# A nanobody against Paragonimus actin depolymerizing factor

The starting design was a 114-residue nanobody that sat against a helix and nearby loops of its target, actin depolymerizing factor from Paragonimus.

Target: MASGIKANDHCFEVYNDIKRKRKYLYAIFKIVAADIVVDKTSDPGATFDDFFEDMKQRTESGCYAVLDFSAPGISGSHLVFTSWICDSLPVKTKMLYASSKDAFRRALDGIKFHIQASDLSEISLPSMTSAALVALNLHPIS

Starting binder: QVQLVESGGGLVQAGGSLRLSCAASGSTFIILITGWYRQAPGKQRELVAAIARNGITEYADSVKGRFTLSRDNAKNTVYLQMNSLKPEDTAVYYCNVDGVEEYWGQGTQVTVSS

Folding the sequences together gives this model.
Amino acid sequence: MASGIKANDHCFEVYNDIKRKRKYLYAIFKIVAADIVVDKTSDPGATFDDFFEDMKQRTESGCYAVLDFSAPGISGSHLVFTSWICDSLPVKTKMLYASSKDAFRRALDGIKFHIQASDLSEISLPSMTSAALVALNLHPIS
Amino acid sequence: QVQLVESGGGLVQAGGSLRLSCAASGSTFIILITGWYRQAPGKQRELVAAIARNGITEYADSVKGRFTLSRDNAKNTVYLQMNSLKPEDTAVYYCNVDGVEEYWGQGTQVTVSS
């Protein structure tokens, strides 16, 4: 019987480097054949704007990401899982990412909240801040 | 290598029903998505319905509410229940499996008379 899509060991190594060592601000993952693989890790000194631009560049391909998220009004930083599946992607591509999302996210222990984005505005700083506030049961800063 | 065997096509009056079957067999293969496509004369092949390994389904807008995709994992078989058939559904229906490699069935004719 054929197996489903699995994340390779390198994905978990990179995730643990973020979670335990804070080595990267974010990492981006993609599906290649039947595997989830690391596409990119953030450069030293990366910012949210660098993350947003990397996600924007993947509008035509889709991706997953893990980001060590922080924002004004939120104490500390928190690991967020993002599934970026633009509505305009080919149906098979959307199905592959949608079907693999929960298994991959659940294998990443320590994710605080997750975002399912079909539009680029849903991964903007304001939108992610709003999602973080809801997930953390906090009130928005006025 | 993978072999796909379609069955269940035929001639039916408008408003009728048909159930298509696609049985997959072969030595070793990785299947991530299984589905049905159709092609009417002079038209491009289009997606009708697809199901991912975890059960997520997608349907073409033109068939939503009328067609239902289901799967029997014990038999490696996917079914397309087609209800309320219209003449516009007339086409050759192809089973497709996709993953590391993509495979197509030979097709089964569905003809809906008015």

Residues are numbered sequentially along each chain, not by an antibody scheme. The binder's CDR1 lay against the target's N-terminal loop, Ala34 and the helix, while CDR2 ran mainly along the helix from Val91 to Ser99. Binder Tyr37, Asn96, Asp98 and Glu102 converged on target Lys92.

All structures and binding changes here were predicted by computation, not observed. Each design was built on, and compared with, the best so far, called the incumbent.

## The nonpolar contacts of CDR1 and CDR2

The first mutation was binder Leu32 to Phe, at a residue that rested against target Gly4, Ile5 and Leu96. Affinity was predicted to fall, and the starting design stayed. No reliable pose emerged, so the idea that the ring was too bulky remains a conjecture.

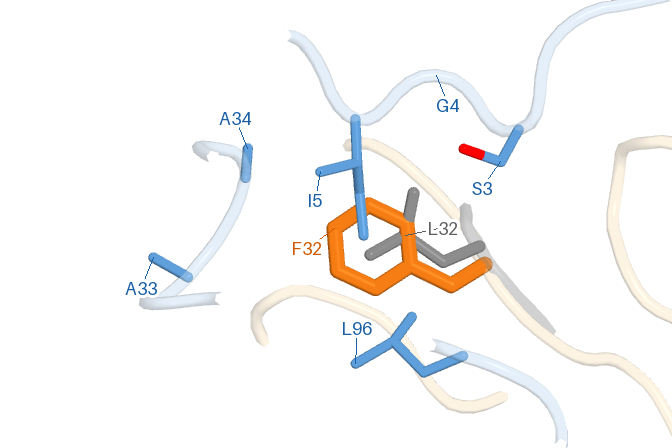
Leu32 to Phe near target Gly4, Ile5 and Leu96, with the old side chain gray, the new one orange and target residues blue. Only one of the repeated predictions is pictured each time, with dashes for its possible hydrogen bonds; the description keeps to bonds found in a majority of the models.

Binder Glu58, lying against target Val91 and Met95, was changed to Trp. Taken on its own, this appeared to favor binding strongly in the model, and the design became the incumbent. Trp58 touched the same two residues, though binder Ile33 lost Met95. A broad indole probably suited this nonpolar patch better than a carboxylate, which is costly to strip of water.

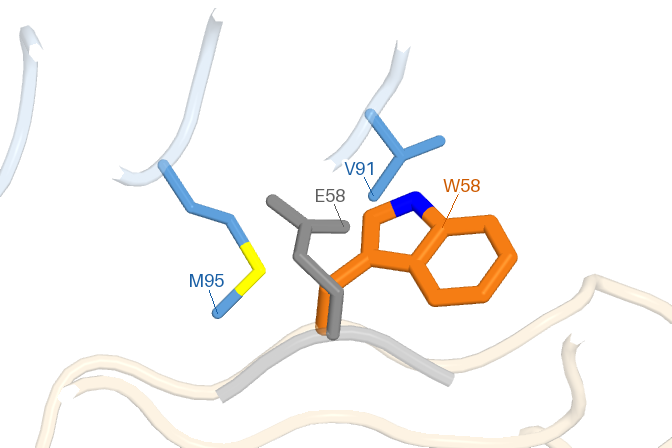
Glu58 to Trp beside target Val91 and Met95.

Binder Phe29, which had no lasting target contact, became Ser. The result was a better predicted binder, and Ser29 joined Trp58. Serine made no lasting contact either, but binder Leu32 now reached target Ala34, suggesting an indirect effect through the shape of CDR1.

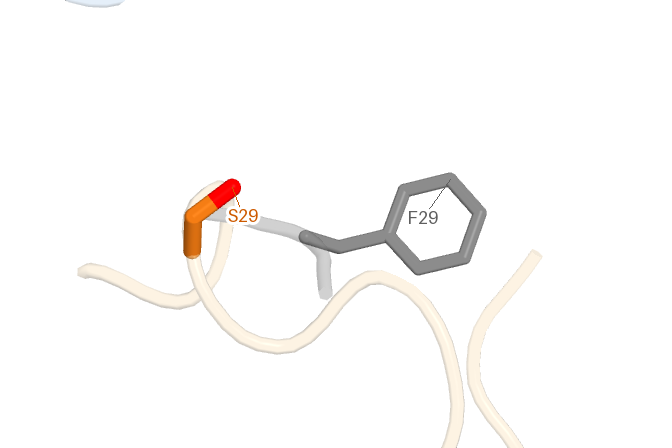
Phe29 to Ser, with no target residue close enough to be drawn.

Next came binder Leu32 to Ile, where leucine now touched target Gly4, Ile5, Ala34 and Leu96. The model classed it as strongly affinity-reducing, and it was dropped. Ile32 kept all but Ala34, and binder Ile33 regained Met95. Since the two side chains are isomers, the site probably favored leucine's shape over one branched near the backbone.

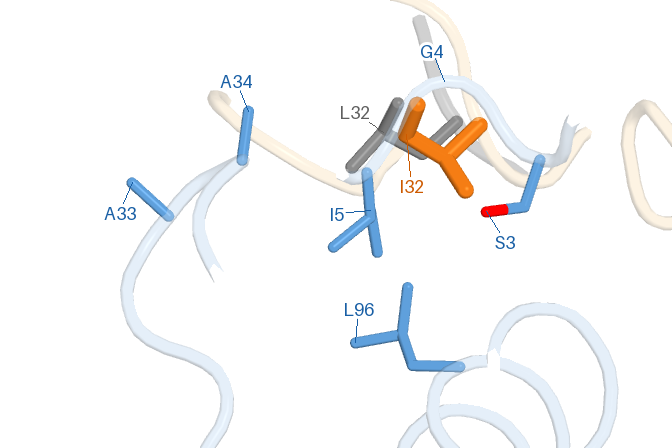
Leu32 to Ile among target Gly4, Ile5, Ala34 and Leu96.

## CDR3 and the surroundings of Lys92

One design combined binder Thr57 to Ala with Asp98 to Asn. Thr57 only grazed target Met95, while Asp98 formed a salt bridge with Lys92. Predicted affinity fell sharply, and neither was kept. Asn98 offered only a neutral hydrogen bond, and binder Leu32, Ile33 and Ile56 lost contact with target Ala34, Lys92 and Ala98, respectively. The missing charge was a plausible cause, although the mutations were not separated.

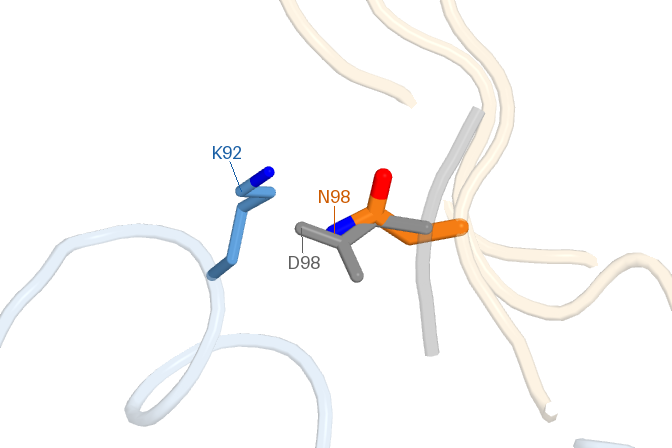
Asp98 to Asn beside target Lys92.

Binder Gly99, which brushed target Ala33, was changed to Ala. By itself, this appeared to disfavor binding in the model, so glycine stayed. Ala99 made no persistent contact, and binder Leu32 lost Ala34. The loop may have needed glycine's backbone freedom.

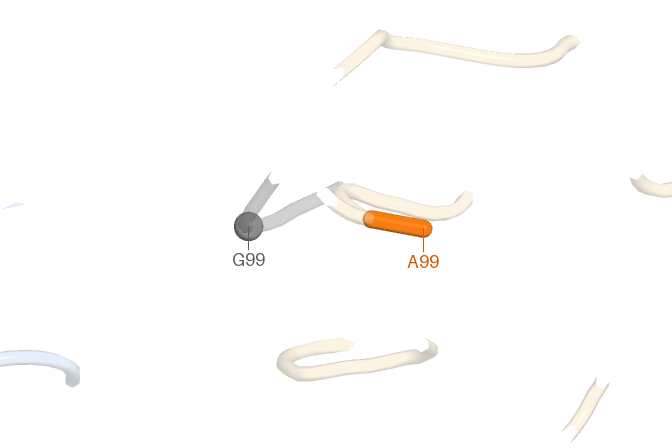
Gly99 to Ala, with the old binder laid onto the new pose and no target residue close enough to be drawn.

Binder Asn96, hydrogen-bonded to target Lys92, was replaced with Gly. This gave a much worse predicted binder and was discarded. With no side chain, Gly96 lost the contact, probably leaving the lysine's ammonium group short of a partner.

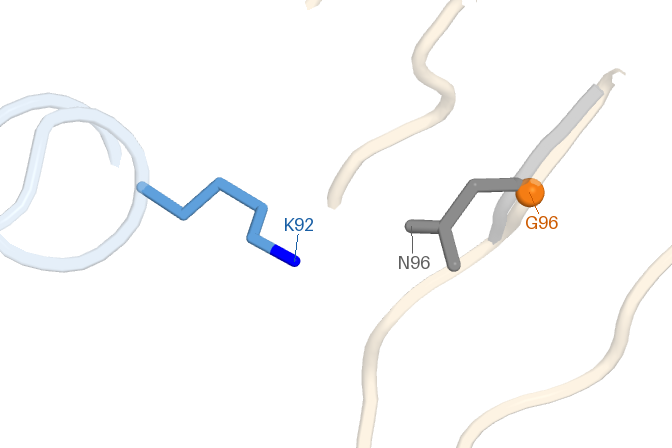
Asn96 to Gly near target Lys92.

Binder Glu102, the other salt-bridge partner of target Lys92, became Tyr. The mutation was computed to be strongly affinity-reducing and was not retained. Tyr102 found no stable contact, and binder Ile33's return to Met95 apparently could not offset the lost charge pair.

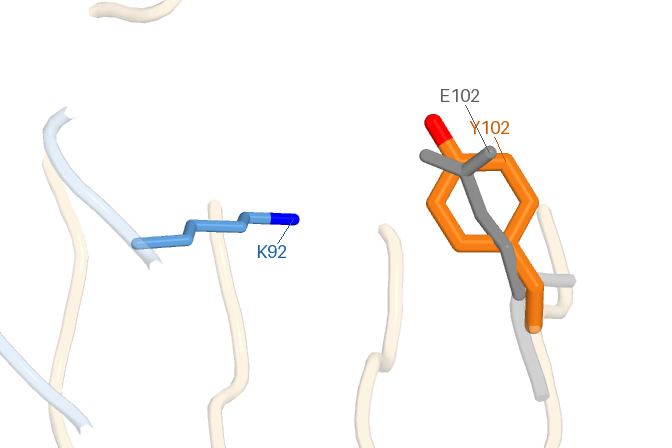
Glu102 to Tyr near target Lys92.

Binder Gly99 to Ala was then paired with Glu102 to Asp, altering the residues that brushed target Ala33 and bridged to Lys92. Affinity was predicted to fall steeply, leaving the incumbent in place. Ala99 again made no lasting contact, binder Leu32 lost Ala34, and Asp102 scarcely reached Lys92. Because Ala99 alone had cost less, aspartate probably added to the loss by being one methylene too short.

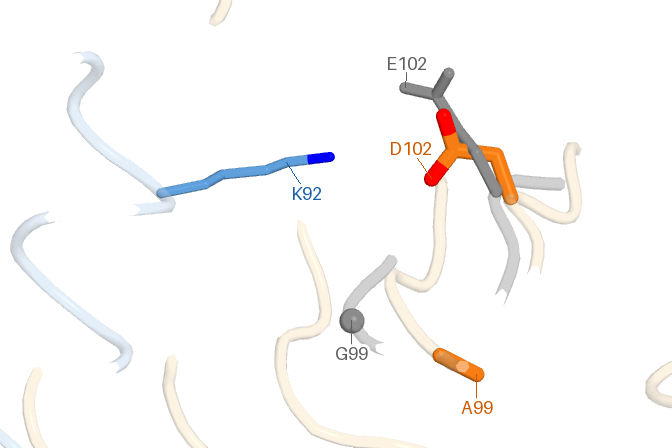
Glu102 to Asp and Gly99 to Ala, with target Lys92.

## CDR2 between the N-terminal loop and Ser99

Binder Arg53 to Tyr was combined with Ile56 to Leu. Arg53 lay against target Ser3, and Ile56 against Ala98 and Ser99. Together they appeared to favor binding in the model, and both entered the incumbent. Tyr53 covered Gly4 and Ile5 and hydrogen-bonded to Ser100, Leu56 kept isoleucine's partners, and binder Ile30 picked up Ala34. Either the ring's new contacts or a better leucine fit could have been responsible.

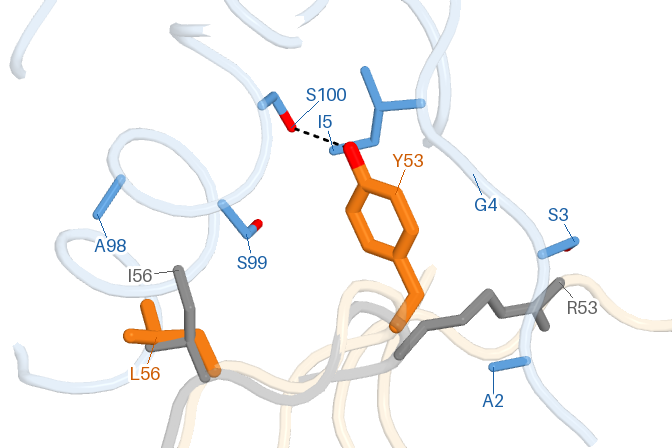
Arg53 to Tyr and Ile56 to Leu, with target Ser3, Gly4, Ile5, Ala98, Ser99 and Ser100.

The next design carried binder Ile51 to Leu and Tyr53 to Glu. Ile51 skimmed target Met95, while Tyr53 engaged Gly4, Ile5 and Ser100. It was a worse predicted binder and was set aside. Leu51 still skimmed Met95, Glu53 touched only Ser3, and binder Leu56 gained Met95. An acid may have been unwelcome at position 53, or Leu51 may have disturbed the loop's support.

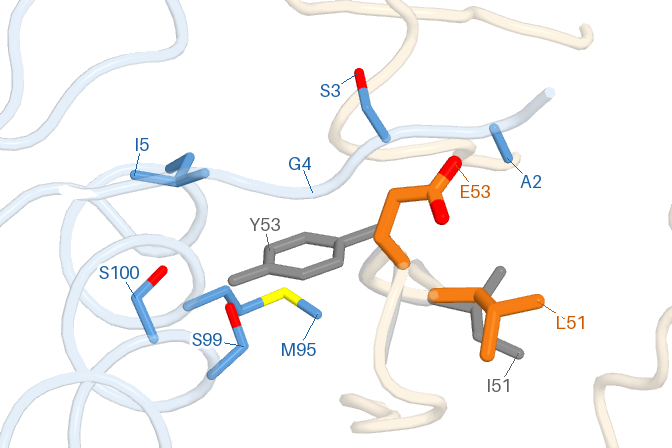
Tyr53 to Glu and Ile51 to Leu, with target Ser3, Gly4, Ile5, Met95 and Ser100.

Binder Asn54, hydrogen-bonded to the backbone of target Ser99, became Asp. The model classed this as roughly affinity-neutral, and Asn54 stayed. Asp54 also hydrogen-bonded to Ser99, which binder Tyr53 now touched too. Either small polar side chain seemed adequate.

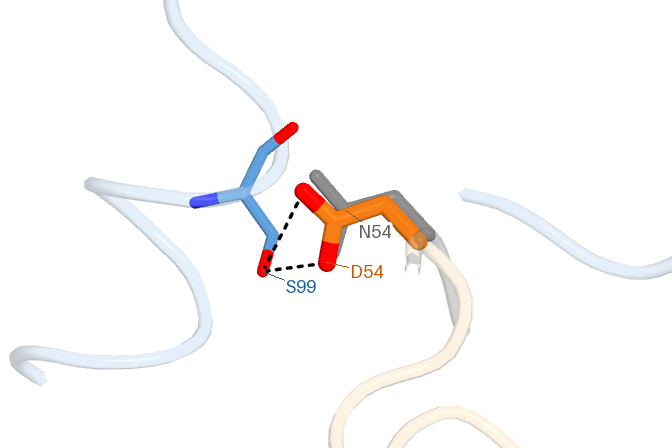
Asn54 to Asp beside target Ser99.

Binder Tyr53, with its contacts to target Gly4, Ile5 and Ser100, was returned to Arg. Predicted affinity held about steady, and the incumbent stood. Arg53 moved back to Ser3 and binder Leu56 gained Met95, while binder Ile30 lost Ala34 and Tyr37 packed less against Lys92. Tyrosine's contacts therefore seemed dispensable, hinting that Leu56 had supplied much of the earlier paired gain.

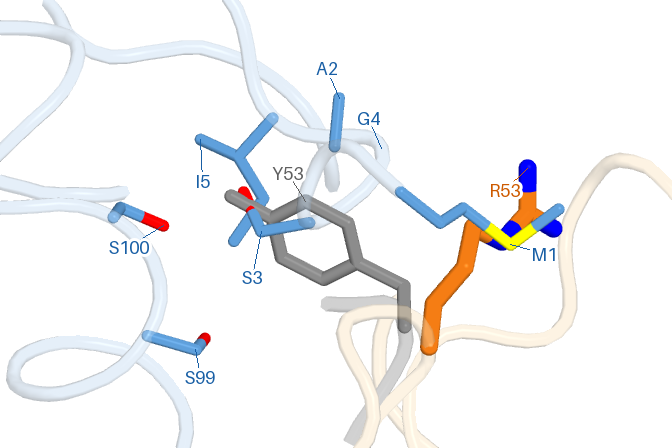
Tyr53 to Arg, with target Ser3, Gly4, Ile5 and Ser100.

## The edges near Met1 and Ser99

Binder Ile31, which rested on target Met1, was changed to Met. On its own, this appeared about binding-neutral in the model and was not adopted. Met31 did not hold that contact, while binder Ile33 regained Met95. The target's chain end, probably mobile, may have contributed little.

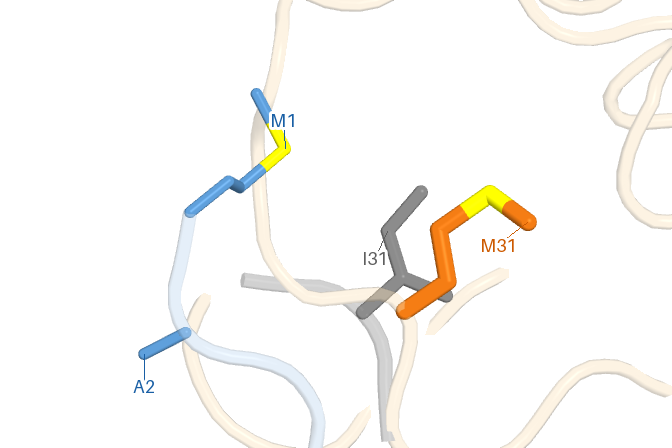
Ile31 to Met near target Met1 and Ala2.

Binder Leu32 to Lys was paired with Asn54 to Pro. Leucine touched target Gly4, Ile5, Ala34 and Leu96, and asparagine bonded to Ser99. The outcome was a worse predicted binder, and both were dropped. Lys32 kept much of the packing and hydrogen-bonded to the Ser3 and Gly4 backbone, but Pro54 hardly met Ser99, and binder Tyr53 lost Ile5 and Ser100. Burying a charge or stiffening CDR2 could each have outweighed the new bonds.

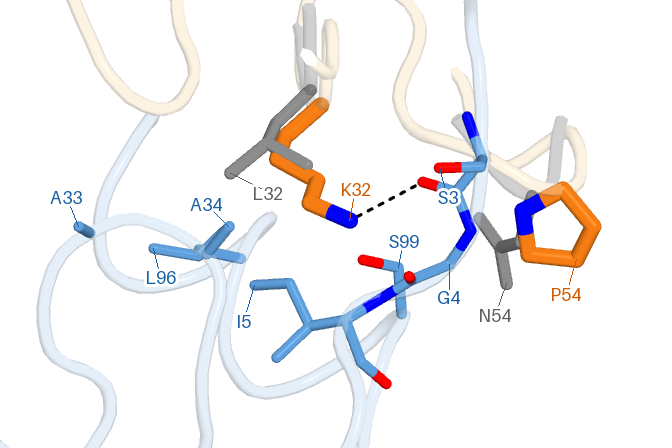
Leu32 to Lys and Asn54 to Pro, with target Ser3, Gly4, Ile5, Ala34, Leu96 and Ser99.

Binder Ala52, in marginal contact with target Met95 and Ser99, became Asp. It was computed to be about affinity-neutral, so Ala52 remained. Asp52 lay against Met95 and hydrogen-bonded to Ser99, and binder Tyr53 and Leu56 gained helix contacts. The cost of desolvating the carboxylate may have cancelled these additions.

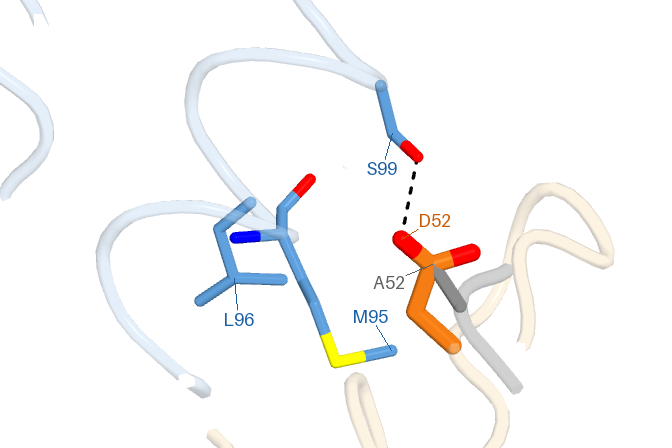
Ala52 to Asp beside target Met95, Leu96 and Ser99.

## What the target wants from a binder

The best design carried Phe29 to Ser, Arg53 to Tyr, Ile56 to Leu and Glu58 to Trp. It was predicted to bind far better than the start, with a confidently modelled interface.

Final binder: QVQLVESGGGLVQAGGSLRLSCAASGSTSIILITGWYRQAPGKQRELVAAIAYNGLTWYADSVKGRFTLSRDNAKNTVYLQMNSLKPEDTAVYYCNVDGVEEYWGQGTQVTVSS

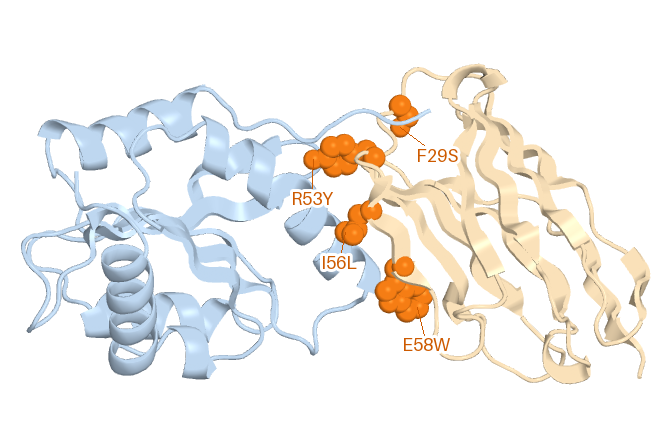
The final complex, with the target pale blue, the binder pale orange and side chains that differ from the start as orange spheres.

The predictions favored a large aromatic residue at binder position 58, over target Val91 and Met95, and leucine at 32, against Gly4, Ile5, Ala34 and Leu96. Around target Lys92, they favored keeping binder Asn96, Asp98 and Glu102, alongside the unvaried Tyr37, with both charge and reach appearing to matter. Binder Ser29 and Gly99 seemed to help indirectly, and Leu56 probably suited target Ala98 and Ser99.

The edges were more tolerant, accepting Ile or Met at binder position 31, Ala or Asp at 52, Tyr or Arg at 53, and Asn or Asp at 54. The predictions argued against reshaping Leu32, enlarging Gly99, or removing, neutralizing or shortening the partners of target Lys92. Extra contacts alone did not ensure stronger predicted binding.